A binder for this site on a DUF3757 domain-containing protein from Xanthomonas had to cover a chemically mixed surface. Exposed aliphatic side chains lay among basic ones on the strands, while the neighbouring loops offered prolines, acidic groups and bare backbone. The problem was to bury the nonpolar patches without leaving polar groups short of partners.

Target sequence: MHSVRIAKSKSVEGDTYTTSPTSNGNPWIGVNPPEANDVEPRDLNFTSVSIVNDQHLIACDYAGPGLSGLRMSLKLKKTAQPVGASWVQDPNLSNVLTCTDKDRKRCAFKL

Starting 67-residue minibinder: MRRALEAMMAEARRNGGRVGTLPLFTEAELREILELARQTFARSKDPDEKRAAKLVFIDIAEYLRNL

Backbone model:
Amino acid sequence: MHSVRIAKSKSVEGDTYTTSPTSNGNPWIGVNPPEANDVEPRDLNFTSVSIVNDQHLIACDYAGPGLSGLRMSLKLKKTAQPVGASWVQDPNLSNVLTCTDKDRKRCAFKL
Amino acid sequence: MRRALEAMMAEARRNGGRVGTLPLFTEAELREILELARQTFARSKDPDEKRAAKLVFIDIAEYLRNL
């Protein structure tokens, strides 16, 4: 995510951050409230990945100081498969798998 | 829909930012709650409330975008 160009646009629905389309044709998209401070994605740190089975979605969370975080999500054609032992079932959300690790290599997945 | 927002903010705090009850609401209800979350984020002076409202906003926007 740090090396990918991210376009930002403002709308009444929020501040939208969009990458170029991935190989499946869909971009990564994140939306913050319009009143949120501008986010510099290169200044944020990866914190977790979530696979949301019901929506065929994968989401990456990034954190920064204060309220400057960003979630980038990607719509998939089919459910992503988690790779590695760091993935866990969300304790409260049966349709969500989560991987929390500062080293994003431990939160790999197959499309 | 104010009570629903408050419940969603509590849920988001517990679950690290995800609300599991979104499918129980219609799209119109979710858009109403989305606006309330935006207002709460913009107007609140409590950092914890602002964070919870932001999480709900992000989650609803993601859900609606991916229906």

All structures and outcomes described here were computed, and no affinity was measured. Each trial mutated the best binder so far, called the parent, and was compared with it.

## Trial 1: N66M

Near the end of the binder's third helix, Asn66 lay against the target's Lys75 and shared a backbone hydrogen bond with it. N66M gave a predicted gain and became the parent. Methionine gave up that bond but reached the target's Leu57 as well as Lys75, probably adding useful nonpolar burial. The binder's Arg65 also acquired a hydrogen bond to the backbone of target Ile29.

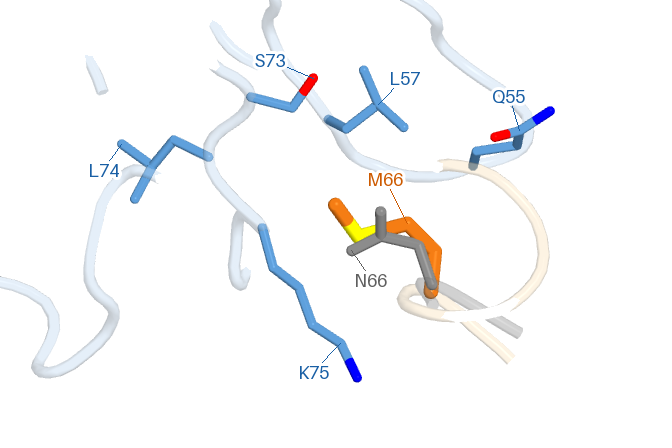
N66M beside target Leu57 and Lys75, with the old side chain gray, the new one orange and target residues blue. Here and below, any dashes link polar atoms that lie close in one sampled model; the discussion ignores those that don't recur across predictions.

## Trial 2: E62Q

One turn earlier, the binder's Glu62 rested on target Leu57, hydrogen-bonded to Ser73 and formed a salt bridge with Arg71. With E62Q, the modelled interaction weakened. Glutamine kept the packing and the serine bond, which pointed to the missing charge as the cause, although the binder's Arg65 also lost its hydrogen bond.

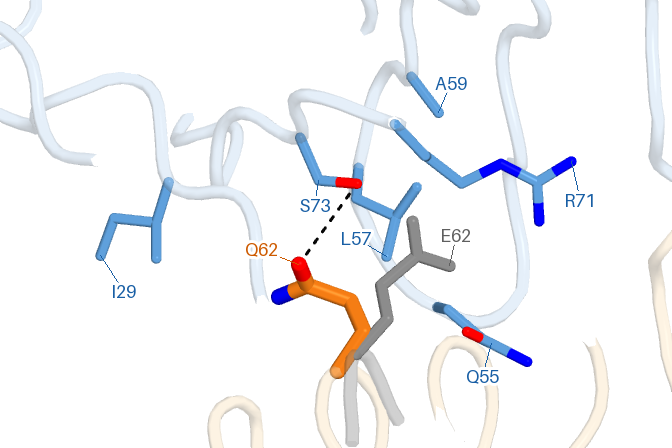
E62Q with target Leu57, Arg71 and Ser73.

## Trial 3: K54E

K54E reversed the charge of a third-helix lysine that touched target Pro33 and hydrogen-bonded to the backbone of Leu67 and Gly69. The prediction was essentially unchanged, and the parent was kept. Glutamate retained only the proline contact, and binder Lys50 and Arg51 left target Leu67, suggesting that the grip on this loop contributed little.

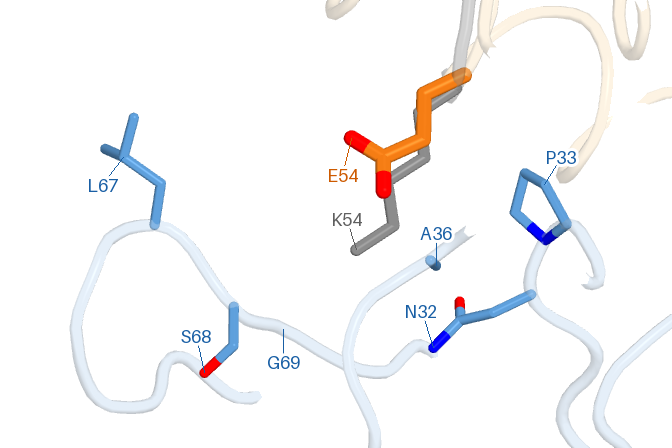
K54E near target Pro33, Leu67 and Gly69.

## Trial 4: R65K

The binder's Arg65, also in the third helix, lay on target Ile29 and bonded to its backbone. R65K produced a predicted loss. Lysine touched both Ile29 and Val31 of the target but made no hydrogen bond, so the guanidinium group's reach and geometry seemed to matter beyond its charge.

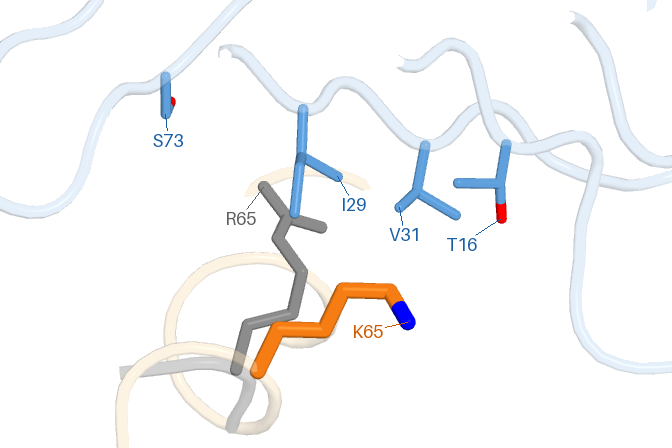
R65K with target Ile29 and Val31.

## Trial 5: R65F

R65F placed an aromatic ring where the same arginine had met target Ile29. The modelled interaction became weaker. Phenylalanine still leaned on the isoleucine, but with no donor for its backbone, nonpolar contact was apparently insufficient.

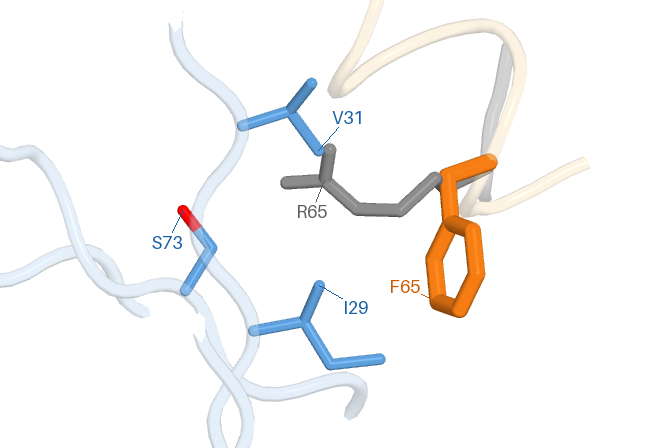
R65F beside target Ile29 and Val31.

## Trial 6: R14Y+M66L

In the binder's first helix, Arg14 only grazed target Asn92, while Met66 in the third covered target Leu57 and Lys75. R14Y+M66L brought a predicted loss. Tyrosine settled against Asn92 and leucine kept methionine's partners, so neither offered an obvious explanation. Elsewhere, binder Arg65 lost its hydrogen bond and binder Arg18 left target Leu93.

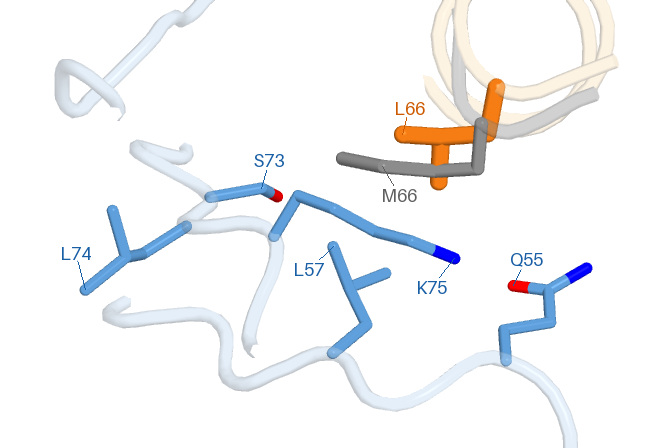
M66L with target Leu57 and Lys75.

## Trial 7: M66D

M66D replaced the methionine on target Leu57 and Lys75 with a short, acidic residue. The result was a predicted loss. Aspartate scarcely reached either one and formed no salt bridge with the lysine, probably being too short and polar for the patch. The binder's Glu62 salt bridge and Arg65 hydrogen bond also disappeared.

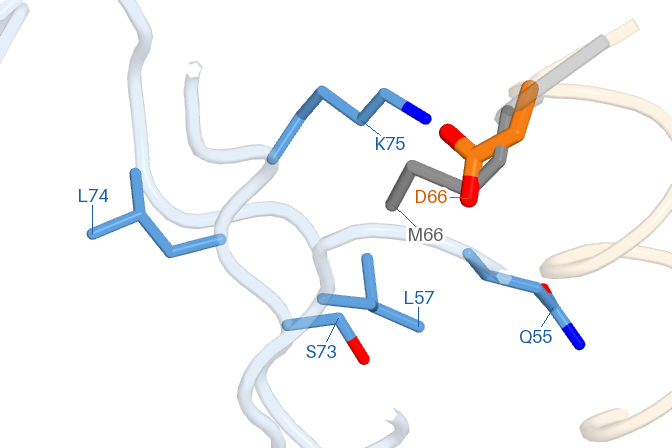
M66D near target Gln55, Leu57 and Lys75.

## Trial 8: F41L+F57V

Two binder rings flanked a target loop: Phe41, from the second helix, met Pro33, Glu35 and Ala36, and Phe57, from the third, met Asn32, Pro33 and Pro34. F41L+F57V weakened the modelled interaction. Leucine lost the target's Ala36, and valine held only Pro33. Binder Lys54 found new contacts on that loop, but reduced coverage plausibly outweighed them; the two mutations could not be judged separately.

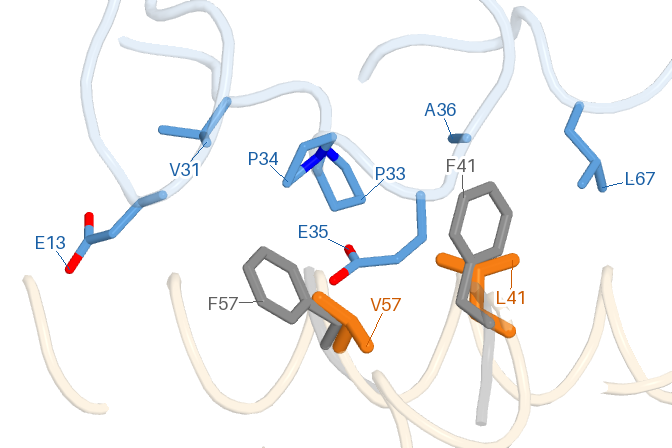
F41L+F57V around target Pro33, Pro34, Glu35 and Ala36.

## Trial 9: R18N+E62K

The binder's loop residue Arg18 touched target Val52 and Leu93, close to the like charge of Arg71, which was paired with binder Glu62. R18N+E62K caused a large predicted loss. Asparagine hydrogen-bonded to target Ser50 and Arg71 but abandoned the nonpolar contacts, while lysine put a positive charge where the salt bridge had been. That reversal was the likelier culprit given E62Q, though it was not tested alone.

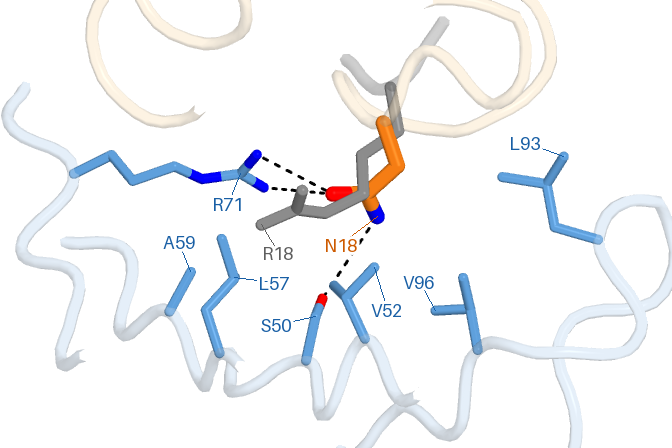
R18N among target Ser50, Val52, Arg71 and Leu93.

## Trial 10: R38Y+K50M

Arg38, in the binder's second helix, lay along target Pro34 and formed a salt bridge with Glu35; Lys50, in the third, touched target Leu67. A predicted loss followed R38Y+K50M. Methionine preserved the leucine contact, but tyrosine kept only the proline, and binder Phe41 and Ala42 also parted from target Glu35. Release of that glutamate may explain the pair's result.

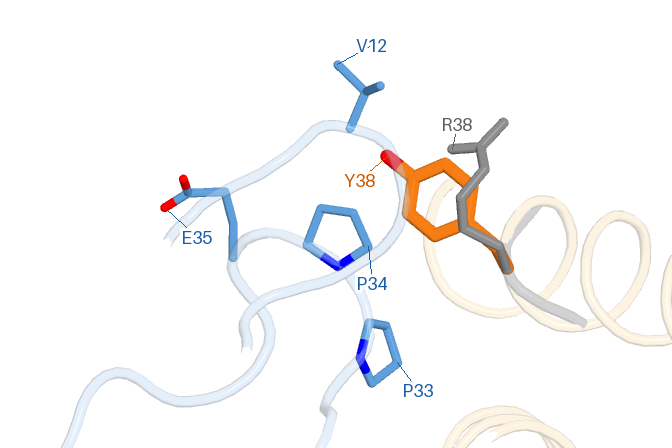
R38Y beside target Pro34 and Glu35.

## Trial 11: E62L

E62L made the binder's partner for target Leu57, Arg71 and Ser73 wholly nonpolar. The modelled interaction was weaker. Leucine packed against target Ile29, Arg71 and Ser73 without a salt bridge or hydrogen bond, and binder Arg65 shifted from target Ile29 to Thr16. Packing evidently could not replace the carboxylate.

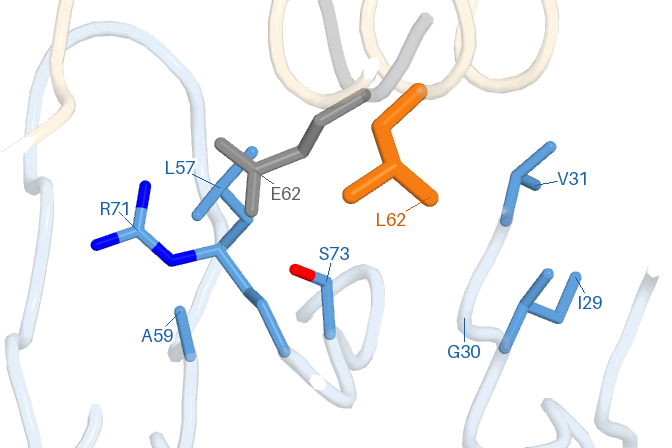
E62L with target Ile29, Arg71 and Ser73.

## Trial 12: K54W+E62Q

K54W+E62Q altered both the binder lysine that bonded to the target's Leu67 and Gly69 backbone and the glutamate paired with target Arg71. Together they gave a predicted loss. Tryptophan lay on target Pro33 and Gly69 and hydrogen-bonded to Asn32, while glutamine again lacked the salt bridge. Since E62Q alone had been unfavorable, the tryptophan could only be said not to have rescued it.

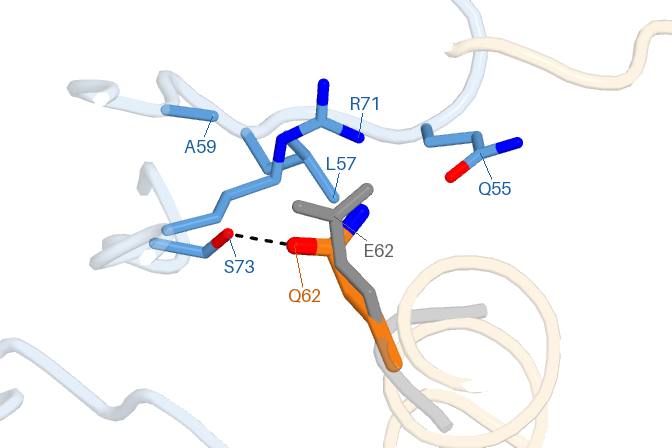
E62Q near target Leu57, Arg71 and Ser73.

## Trial 13: Y63V

Tyr63, in the binder's third helix, rested against target Gln55. Y63V made no appreciable difference to the prediction and was not carried forward. Valine hardly reached the glutamine, implying that this contact was dispensable.

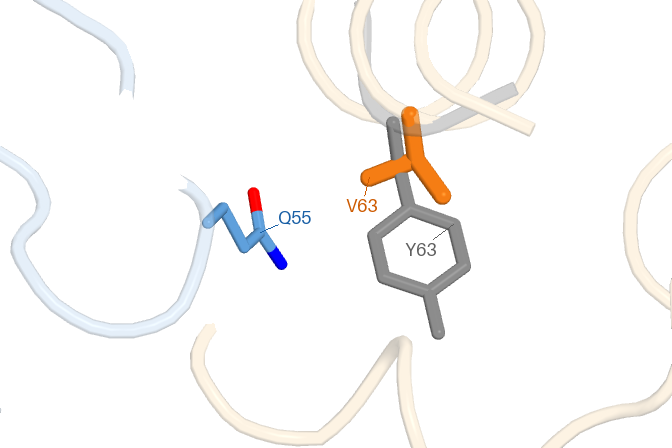
Y63V beside target Gln55.

## Trial 14: N15D+A61K

The binder's loop residue Asn15 hydrogen-bonded to target Asn92 and touched Leu93, while Ala61 in the third helix sat on target Val31. N15D+A61K strengthened the modelled interaction, and both mutations entered the parent. Aspartate kept the Asn92 bond but left Leu93. Lysine stayed on Val31 and extended to target Glu13, making a salt bridge and a backbone hydrogen bond. This new link was an attractive explanation, although neither mutation was isolated.

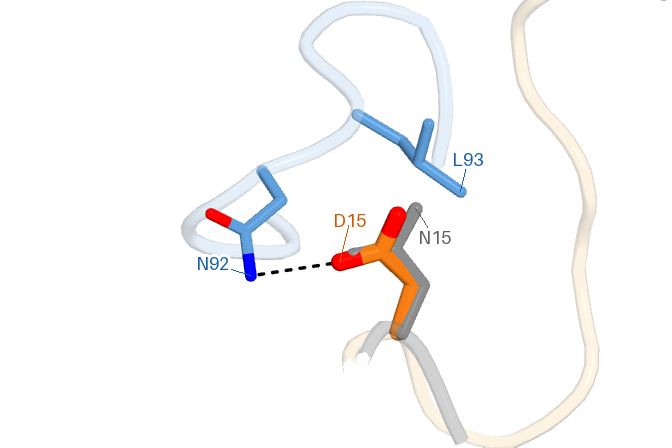
N15D with target Asn92 and Leu93.

## Trial 15: D15N+M66N

D15N+M66N restored two starting residues, replacing the aspartate bonded to target Asn92 and the methionine on target Leu57 and Lys75. The outcome was a predicted loss. Binder Asn15 regained target Leu93, while binder Asn66 recovered its backbone bond to Lys75 but lost Leu57. Uncovering that leucine was a likely contributor, in keeping with the first trial.

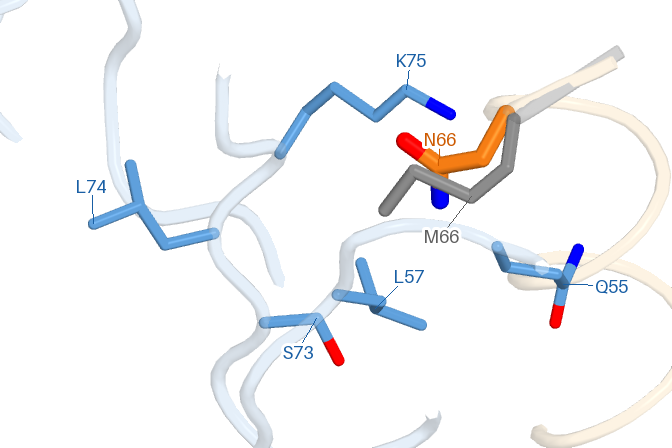
M66N beside target Leu57 and Lys75.

## Trial 16: F57W+R65M

F57W+R65M enlarged the binder ring lying on target Asn32, Pro33 and Pro34 and removed the arginine bonded to target Ile29. The modelled interaction weakened. Tryptophan shifted from Pro34 toward target Gly14 and Val31, methionine touched only Val31, and binder Lys61 lost its bonds to target Glu13. The larger ring may have displaced the lysine, but losing the arginine could also account for the result.

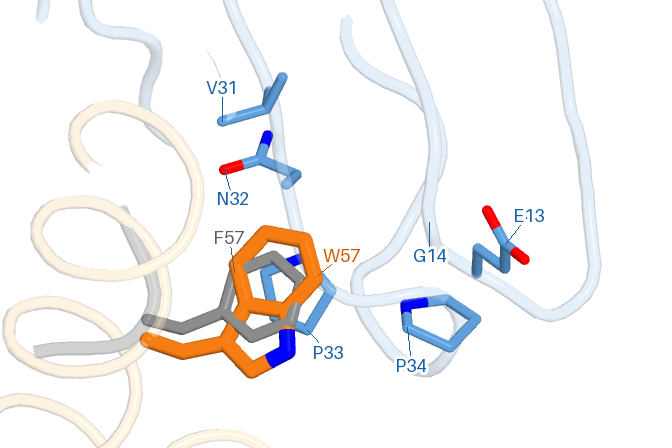
F57W among target Glu13, Gly14, Val31, Pro33 and Pro34.

## Trial 17: D59N

Like Glu62, the binder's third-helix Asp59 formed a salt bridge with target Arg71. D59N yielded a predicted gain and became the parent. Asparagine held the arginine through a hydrogen bond instead. The contacts did not explain the gain, though a neutral amide may have been cheaper to desolvate where Glu62 already supplied a countercharge.

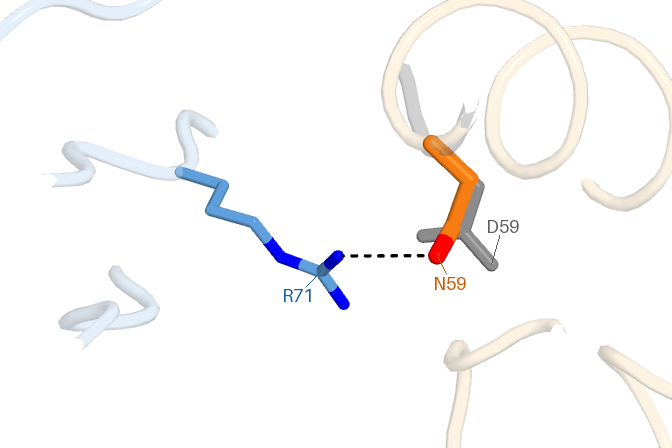
D59N with target Arg71.

## Trial 18: F57Q

In this parent, the binder's Phe57 spanned the target from Val31 to Pro34. F57Q led to a large predicted loss. Glutamine retained only Pro33, and binder Arg38 came away from target Pro34 and Glu35, losing its salt bridge. The ring thus appeared both to cover this stretch and to support the neighbouring contacts.

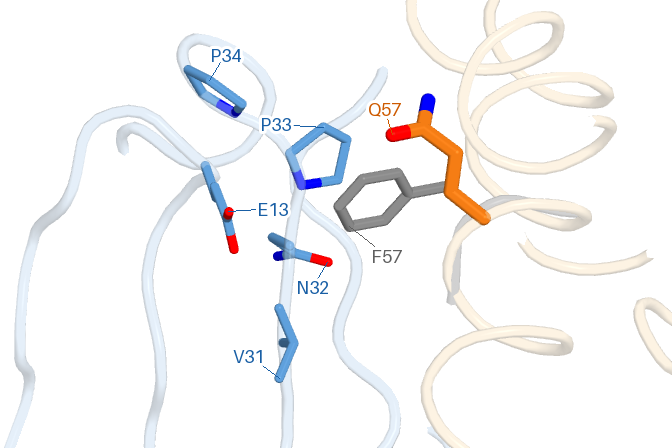
F57Q near target Val31, Asn32, Pro33 and Pro34.

## Trial 19: D15L+A42R

The binder's Asp15 hydrogen-bonded to target Asn92, and Ala42 in its second helix touched target Glu35. With D15L+A42R, the modelled interaction grew weaker. Leucine lay on target Asn92 and Leu93 without a hydrogen bond. Arginine found no stable partner despite the nearby acid, and binder Arg38 lost its salt bridge to Glu35. Either crowding there or the missing hydrogen bond could have been responsible.

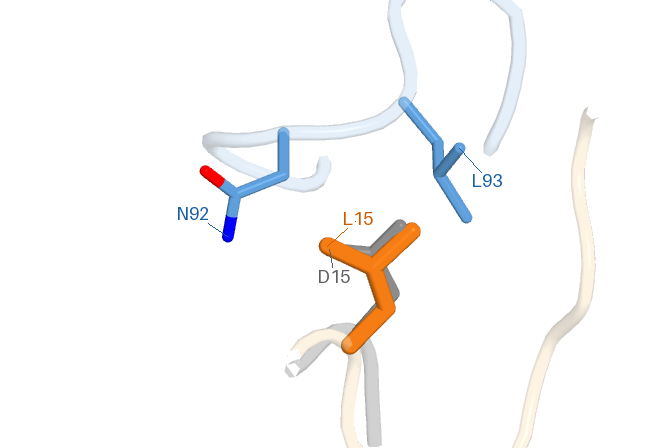
D15L beside target Asn92 and Leu93.

## The resulting design and the target's preferences

The best design carried N15D+D59N+A61K+N66M. It showed a large predicted gain over the start, and its interface was modelled with confidence.

Final sequence: MRRALEAMMAEARRDGGRVGTLPLFTEAELREILELARQTFARSKDPDEKRAAKLVFINIKEYLRML

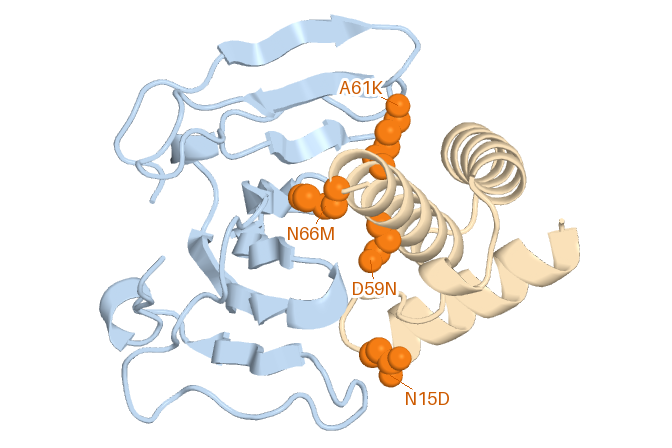
The whole final complex, with the target pale blue, the binder pale orange and side chains that differ from the start as orange spheres.

The predictions favored an interface carried mainly by the binder's third helix. They preferred phenylalanine at position 57 over the target's Val31 to Pro34 stretch, glutamate at 62 for target Arg71 and Ser73, arginine at 65 for the Ile29 backbone, and methionine at 66 over target Leu57 and Lys75. At binder position 59, a neutral amide suited Arg71 better than another acid.

Evidence from paired mutations was less certain, but favored binder Lys61 reaching target Glu13 together with Asp15 at target Asn92, and keeping binder Arg38, Phe41 and a small residue at 42 around target Glu35. Binder positions 54 and 63 each tolerated a substitution. The changes to avoid, by these predictions, were removing or reversing the charge at 62, putting a polar residue at 57 or a short polar one at 66, and trading the hydrogen bond at 65 for packing alone.